Designing a minibinder against ScpB

The target was the SMC-Scp complex subunit ScpB from Armatimonadota.

Target sequence: MNGIPEALEALLFVSDSPVTVEELAYACDCAVRDTESALTSLADRMEASGGVQLVQIAGGYQVCTKENHAEAIERLLRPSRQRLSKSALEVLAIVAYRQPITLSEIDSVRGVQSDHGVRSLVDKGLVEEVDRRQAPGRPILYGTTRHFLHQFKLNDLTDLPPLQTQIGSEPEPALAEVSA

Starting binder sequence: SEREERARAELRALLRRLREAARRGDEEAVEEISREAAPIFREEFERSDLEGLYILTRIAANMLEVEEDFYASQ

Backbone model:
């Protein structure tokens, strides 16, 4: 009986996905009721201290990090030192200064399709969906993330100058590829 | 226009200074140059047509690349 919450913690630590109470009970060789009581005790202990918490999701239990560590975790797990491609940096600059902005508006500025650049920035956590435009097709509006601010040593978006959106300008034909 | 060309020349000069500051490891200079460039970008992004936006975007992307490499190396 003693040590069941600690055993559950170890099992949940090594698991990559939610674990059902039945699976935990089997692994601990315990009744389901006792396992549920131990999970409640573990959840309370984790909430009171430490950087992780117990969540119930998808019919099971999983240990997750607490929200207040999200920025540090993102810096660790997203490669802050990995070089962005030149096309991704161009897209990032457009989003930073013209947000909120759609993919088609980014394409208009660049004169080429930007979907790979946008996807790369989303995958790296630098750009995110911030809204959808109230227009046919409800296209995604993109903006920069808190991770972007930390990567570029900004306190908040007020460190960037406000930008006016120039939506509706006719696109110009292909812009030349940059050499820089 | 003459204003646009002056702004672009100023931003390109700031980019050259940024590269030099980054190479010598001068974080204070890197931060100051970035702060100096921001209002120029803001004004020119507000006033530019698509060709101008493309040019400004290329300069901004180059500055972001230098900053990213610099801070990754600290």
């Amino acid at each position: 009986m003693n040590g069941i919450p600690e055993a559950l913690e170890a099992l949940l630590f090594v698991s990559d996905s939610p674990v059902t109470v039945e699976e935990l009970a089997y692994a601990c060789d315990c009744a389901v009721r006792d396992t549920e009581s131990a999970l409640t005790s573990l959840a309370d202990r984790m909430e009171a201290s430490g950087g992780v918490q117990l969540v119930q999701i998808a019919g099971g239990y999983q240990v997750c990090t607490k929200e207040n560590h999200a920025e540090a975790i993102e810096r660790l797990l997203r490669p802050s030192r990995q070089r962005l491609s030149k096309s991704a940096l161009e897209v990032l600059a457009i989003v930073a200064y013209r947000q909120p902005i759609t993919l088609s508006e980014i394409d208009s500025v660049r004169g080429v399709q930007s979907d790979h650049g946008v996807r790369s920035l989303v995958d790296k956590g630098l750009v995110e969906e911030v809204d959808r435009r109230q227009a046919p097709g409800r296209p995604i509006l993109y903006g920069t993330t808190r991770h972007f601010l930390h990567q570029f040593k900004l306190n908040d978006l007020t460190d960037l100058p406000p930008l006016q959106t120039q939506i509706g300008s006719e696109p110009e034909p292909a812009l030349a590829e940059v050499s820089a | 226009s003459e204003r646009e060309e002056r702004a672009r020349a100023e931003l390109r000069a700031l980019l050259r200074r940024l590269r030099e500051a980054a190479r010598r490891g001068d974080e204070e200079a890197v931060e100051e140059i970035s702060r100096e460039a921001a209002p120029i970008f803001r004004e020119e992004f507000e006033r530019s047509d698509l060709e101008g936006l493309y040019i400004l975007t290329r300069i901004a992307a180059n500055m972001l690349e230098v900053e990213e490499d610099f801070y990754a190396s600290q």

All structures here were computed, and each binding outcome was judged from those models rather than measured.

The first mutant was L50V+Y54R+I55R, in binder helix 3. The old residues had no assignable contacts, because the starting design could not be placed reliably. As a result of these changes, predicted affinity increased greatly, and this became the parent sequence. V50 grazed target S108, R54 brushed target V109 and R110, and R55 found no consistent partner. Such light contacts did not explain the gain or single out a cause.

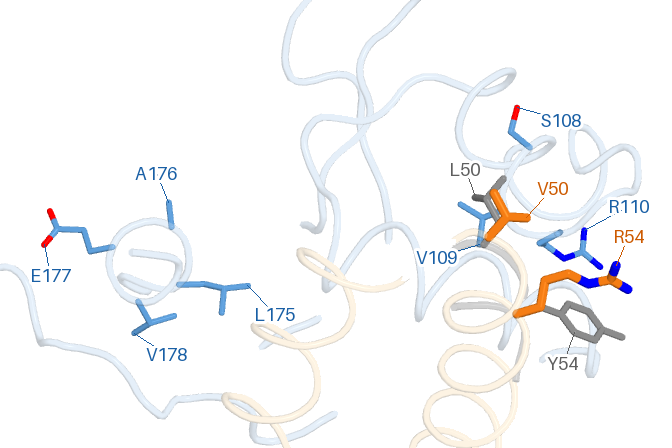
Y54→R and L50→V are shown near target S108, V109 and R110, with old side chains gray, new ones orange and target residues blue. The close-ups each come from a single predicted structure, whose polar contacts are dashed; the description keeps to bonds found in a majority of the models.

Next, V50→L restored the original leucine where valine had grazed target S108. In terms of predicted binding, this was an improvement over the parent sequence, and it was kept. L50 rested against target V109, probably because its longer side chain could reach that nonpolar surface.

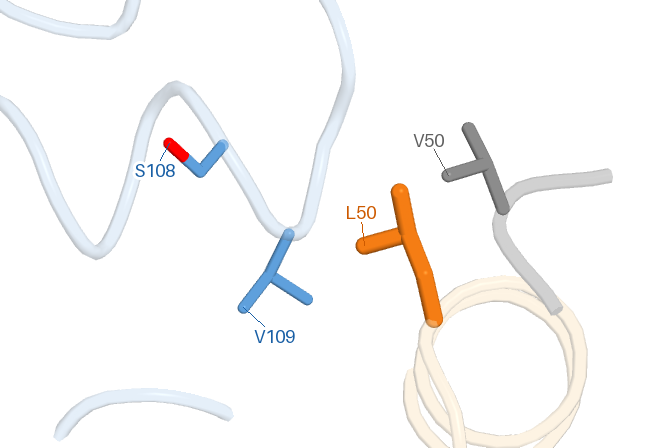
V50→L is shown with target S108 and V109.

In A38→V+M63→F, the old alanine on helix 2 had lightly touched target Y97 and L157, while the methionine on helix 3 had no regular contact. The computed verdict was improved binding, and both changes entered the parent sequence. V38 nestled against target L157, and F63 stayed off the target. Binder R54 gained a hydrogen bond to the target S108 backbone, N62 gained one to target K86, and L64 met target F148. Either better hydrophobic filling by valine or internal support from phenylalanine could have contributed.

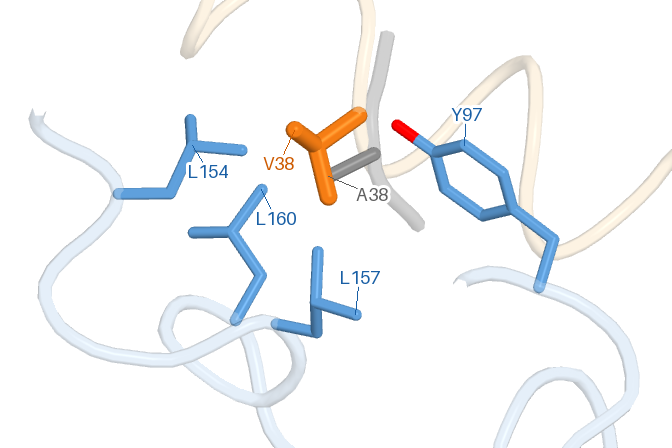
A38→V is shown with target Y97, L154, L157 and L160.

E68→I+D69→W+Y71→E altered the end of helix 3. E68 had lain against target R83, L84 and F152 and hydrogen-bonded to the L84 backbone. D69 had formed a salt bridge with target R83, and Y71 had covered target F152 and K153. As a result of the changes, predicted affinity decreased. The binder shifted: I68 kept only target F152, W69 had no lasting partner, E71 skimmed target Q151, and binder L64 left F152. Losing both polar anchors and aromatic packing was the likely cost.

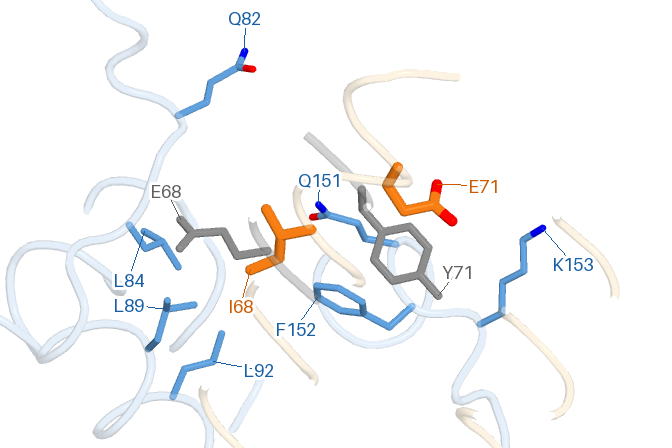
E68→I and Y71→E are shown with target L84, Q151, F152 and K153.

L53→P+R54→D+E68→R replaced a leucine lying against target V109, an arginine bonded to the target S108 and V109 backbone, and the glutamate beside target R83. In terms of modelled binding, this was a large step backward, leaving no reliable placement. Proline may have disrupted helix 3, aspartate cannot donate arginine's side-chain hydrogen bonds, and R68 may have repelled target R83.

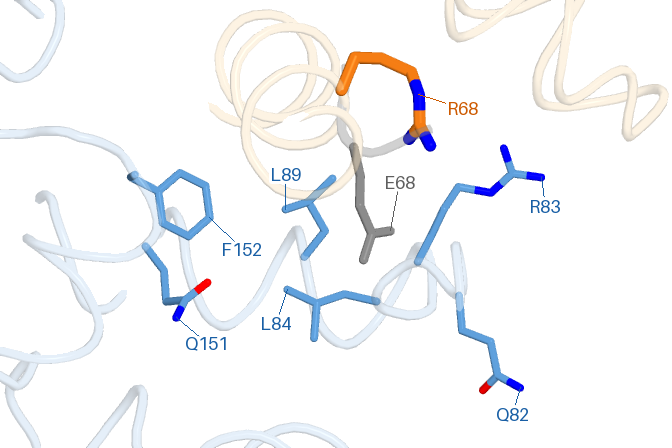
E68→R is shown with target R83, L84 and F152.

In R35→K+A60→L, the arginine on helix 2 had no persistent contact, and the alanine on helix 3 had just reached target A93. The predicted verdict was greatly reduced binding. K35 brushed target K153, N155 and D159, and L60 pressed against target A93 and Y97. Binder V38 and R42 gained contacts along the target's D159–P162 loop, but L64 lost target F148. Leucine may have wedged the surfaces apart, although it was not tested alone.

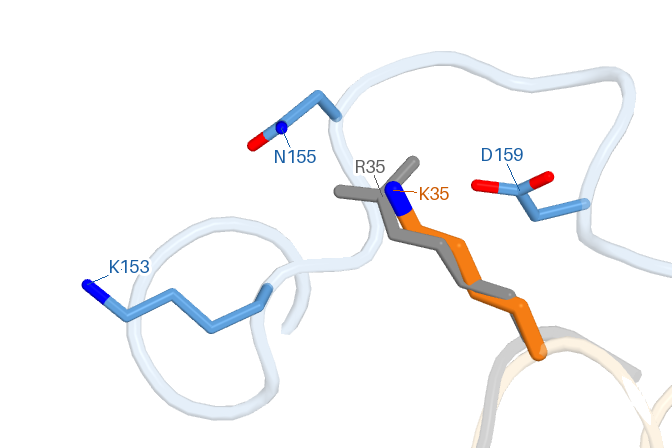
R35→K is shown with target K153, N155 and D159.

F45→W+E65→R+Y71→M came next. F45, on helix 2, had lain against target Y97 and R98, its backbone hydrogen-bonded to R98. E65 had paired with target K86 and touched L89, and Y71 had covered target F152 and K153. As a result of these changes, computed affinity fell sharply. W45 kept its neighbors without the hydrogen bond, and M71 kept only K153. R65 bonded to the target L84 backbone but sat near the positive R83. Binder E27 gained a salt bridge to target K153, while the R54 bond to target S108 and the N62 bond to target K86 disappeared. Trading charge attraction for repulsion probably contributed.

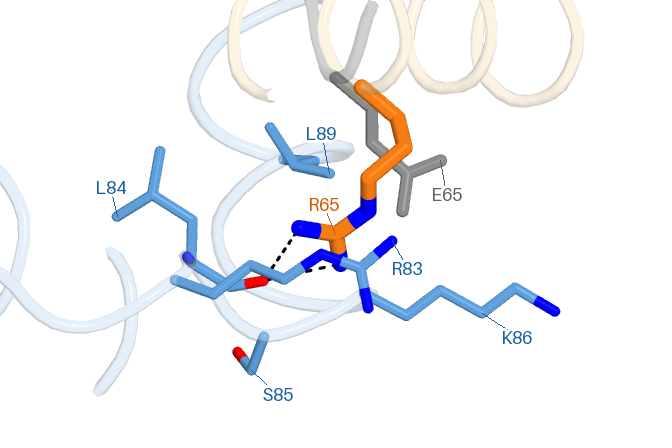
E65→R is shown with target R83, L84, K86 and L89.

T57→M changed a helix 3 threonine seated against target E90 and I94. For predicted binding, it was a large step backward from the parent sequence. M57 kept both neighbors and reached target R110, but binder F45 lost its backbone bond to target R98. Methionine was probably too long for this spot, so an added contact came at the expense of the overall fit.

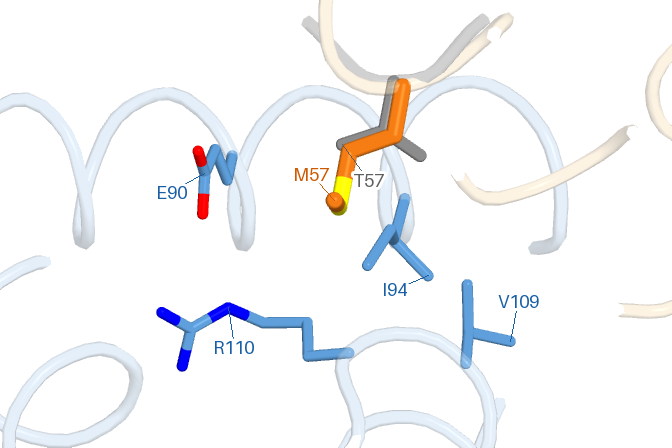
T57→M is shown with target E90, I94, V109 and R110.

E46→L changed a helix 2 residue with no regular target partner. The computed verdict was essentially unchanged binding, and the parent sequence stood. L46 only grazed target T165, presumably burying too little surface to matter.

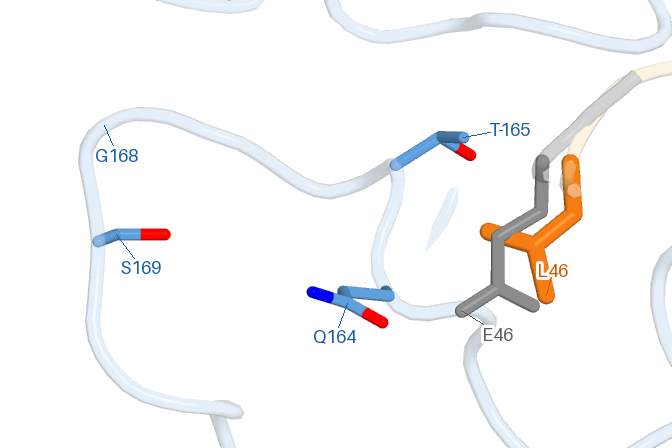
E46→L is shown with target Q164, T165, G168 and S169.

F41→W enlarged a helix 2 ring that rested on target Y97. As a result, predicted affinity decreased. W41 still met Y97, but binder L64 lost target F148, suggesting that the larger ring nudged helix 3 out of position.

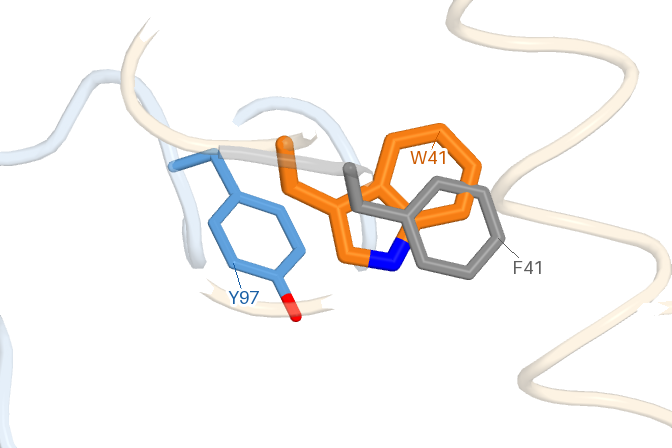
F41→W is shown with target Y97.

I33→V+R55→K+F63→A changed residues in helices 2 and 3 that had no consistent target contacts. In terms of modelled binding, this was a major step backward, and the binder could no longer be placed with confidence. Direct contacts did not explain this. Shrinking F63 and I33 may have weakened the binder's own fold.

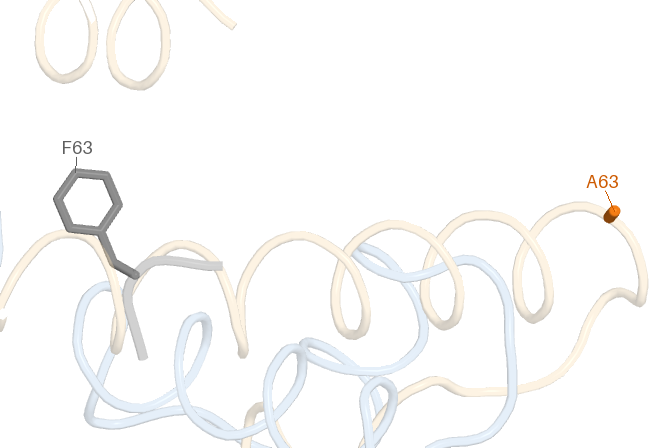
F63→A is shown overlaid on the parent sequence's pose, with no target residue close enough to draw.

In E46→M+L64→F+D69→E, E46 had been free of the target, L64 had sat among target L92, A93, F148 and F152, and D69 had paired with target R83. The predicted verdict was roughly unchanged binding, so the changes were not kept. M46 reached target E170, F64 added target A96 and Y97 to leucine's neighbors, and E69 retained the salt bridge. Preserving hydrophobicity at 64 and negative charge at 69 probably explained the tolerance.

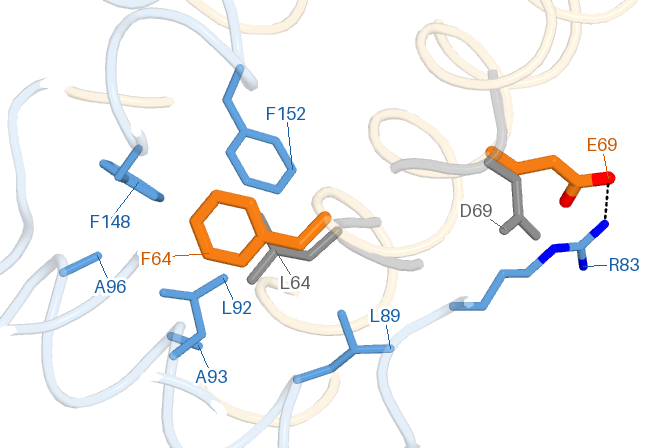
L64→F and D69→E are shown with target R83, L92, A93, A96, F148 and F152.

N62→D+E67→M replaced an asparagine hydrogen-bonded to target K86 and a glutamate lying against target F152. With these changes, predicted affinity held, and the parent sequence remained. D62 formed a salt bridge with K86, and M67 touched both F152 and target L154. Each seemed to do much the same job as the residue it replaced.

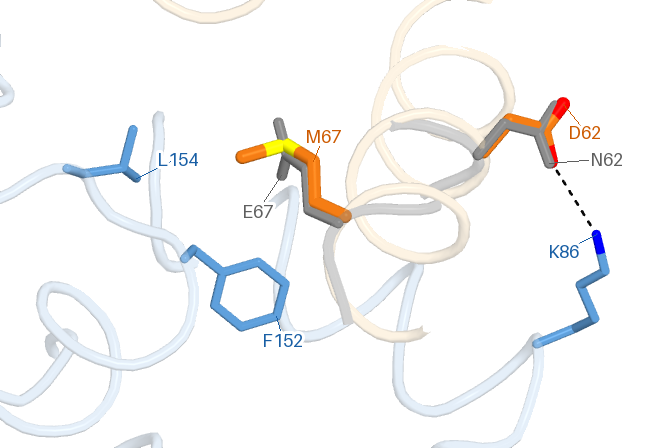
E67→M and N62→D are shown with target K86, F152 and L154.

V38→I lengthened the side chain resting against target L157. In terms of computed binding, it was neither a gain nor a loss, and valine stayed. I38 also reached target L160, but binder N62 lost its bond to target K86, perhaps offsetting the extra packing.

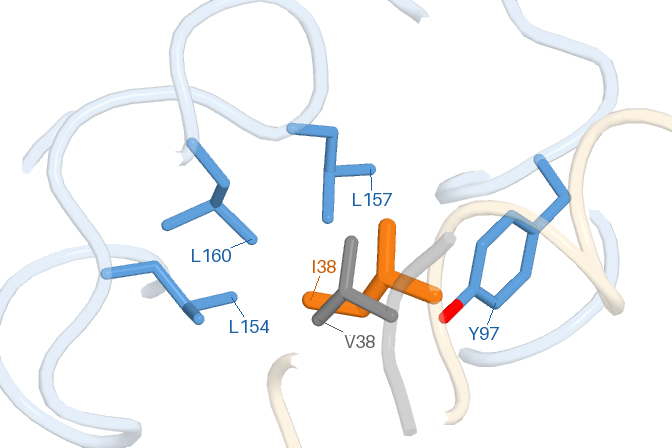
V38→I is shown with target Y97, L154, L157 and L160.

E46→S+L64→I changed the uninvolved glutamate and the leucine among target L92, A93, F148 and F152. The predicted verdict was greatly reduced binding, with no dependable placement. Since position 46 had tolerated other residues, suspicion fell on isoleucine, whose branch near the backbone may fit worse than leucine or phenylalanine. Serine could also have weakened helix 2.

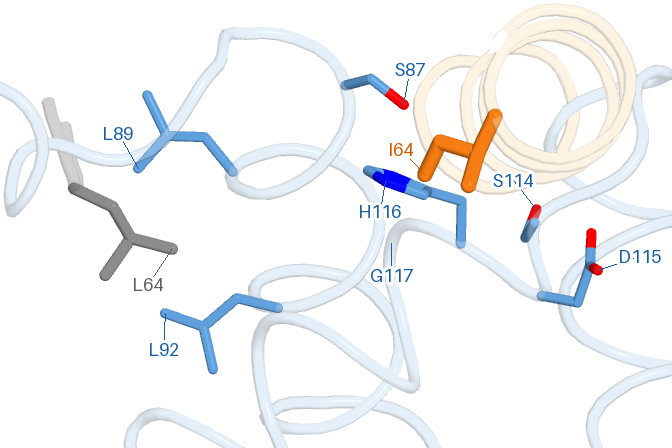
L64→I is shown overlaid on the parent sequence's pose, with target residues including L89 and L92.

In E31→D+R35→D+E65→N, E31 on helix 2 had brushed target K153, R35 had lacked a partner, and E65 had met target K86 and L89. As a result of the changes, predicted affinity dropped steeply. Neither aspartate engaged the target, and N65 kept L89 but lost the salt bridge. Binder N62 also let go of K86, although E27 paired with target K153. As with R65, losing the acid at 65 was a plausible cause, but the aspartates may also have destabilized their helix.

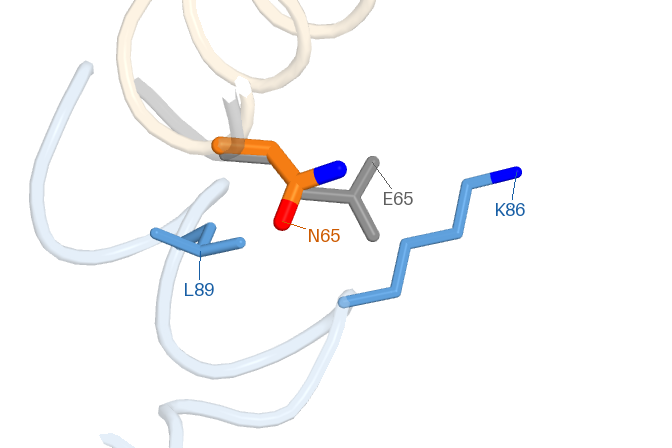
E65→N is shown with target K86 and L89.

The best design overall was the third mutant, which carried A38→V+Y54→R+I55→R+M63→F relative to the start. It had a confidently modelled interface and far better predicted binding than the starting design.

Final binder sequence: SEREERARAELRALLRRLREAARRGDEEAVEEISREAVPIFREEFERSDLEGLRRLTRIAANFLEVEEDFYASQ

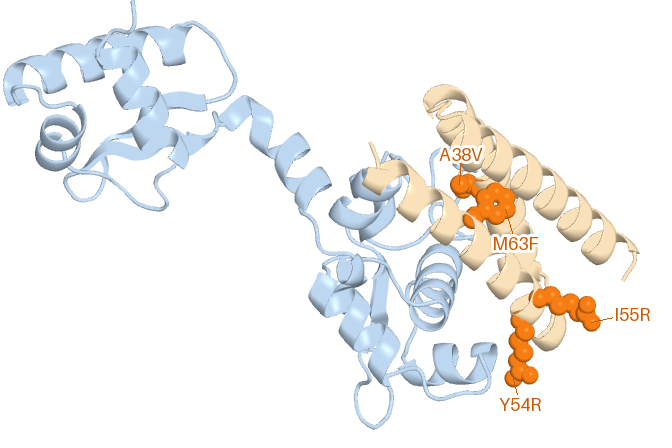
The final complex is shown with the target pale blue, the binder pale orange and side chains differing from the start as orange spheres.

For this target, the predictions favored closely fitted hydrophobic side chains on binder helices 2 and 3. These were valine or isoleucine at 38 against target L157, phenylalanines at 41 and 45 against target Y97, leucines at 50 and 53 against target V109, leucine or phenylalanine at 64 by target F148 and F152, and tyrosine at 71 over F152. Compact residues suited binder positions 57, 60 and 61, facing the target helix that carries E90 and A93.

The favored polar anchors were binder R42 and R54 bonding to the target backbone, acids at 65, 68 and 69 near target K86 and R83, and asparagine or aspartate at 62. Binder position 46 offered little to gain. The clearest things to avoid were extra bulk at 41 and 57. Combined changes also argued, less directly, against bulk at 60, isoleucine at 64, proline in helix 3, positive charge near target R83, and shrinking binder F63.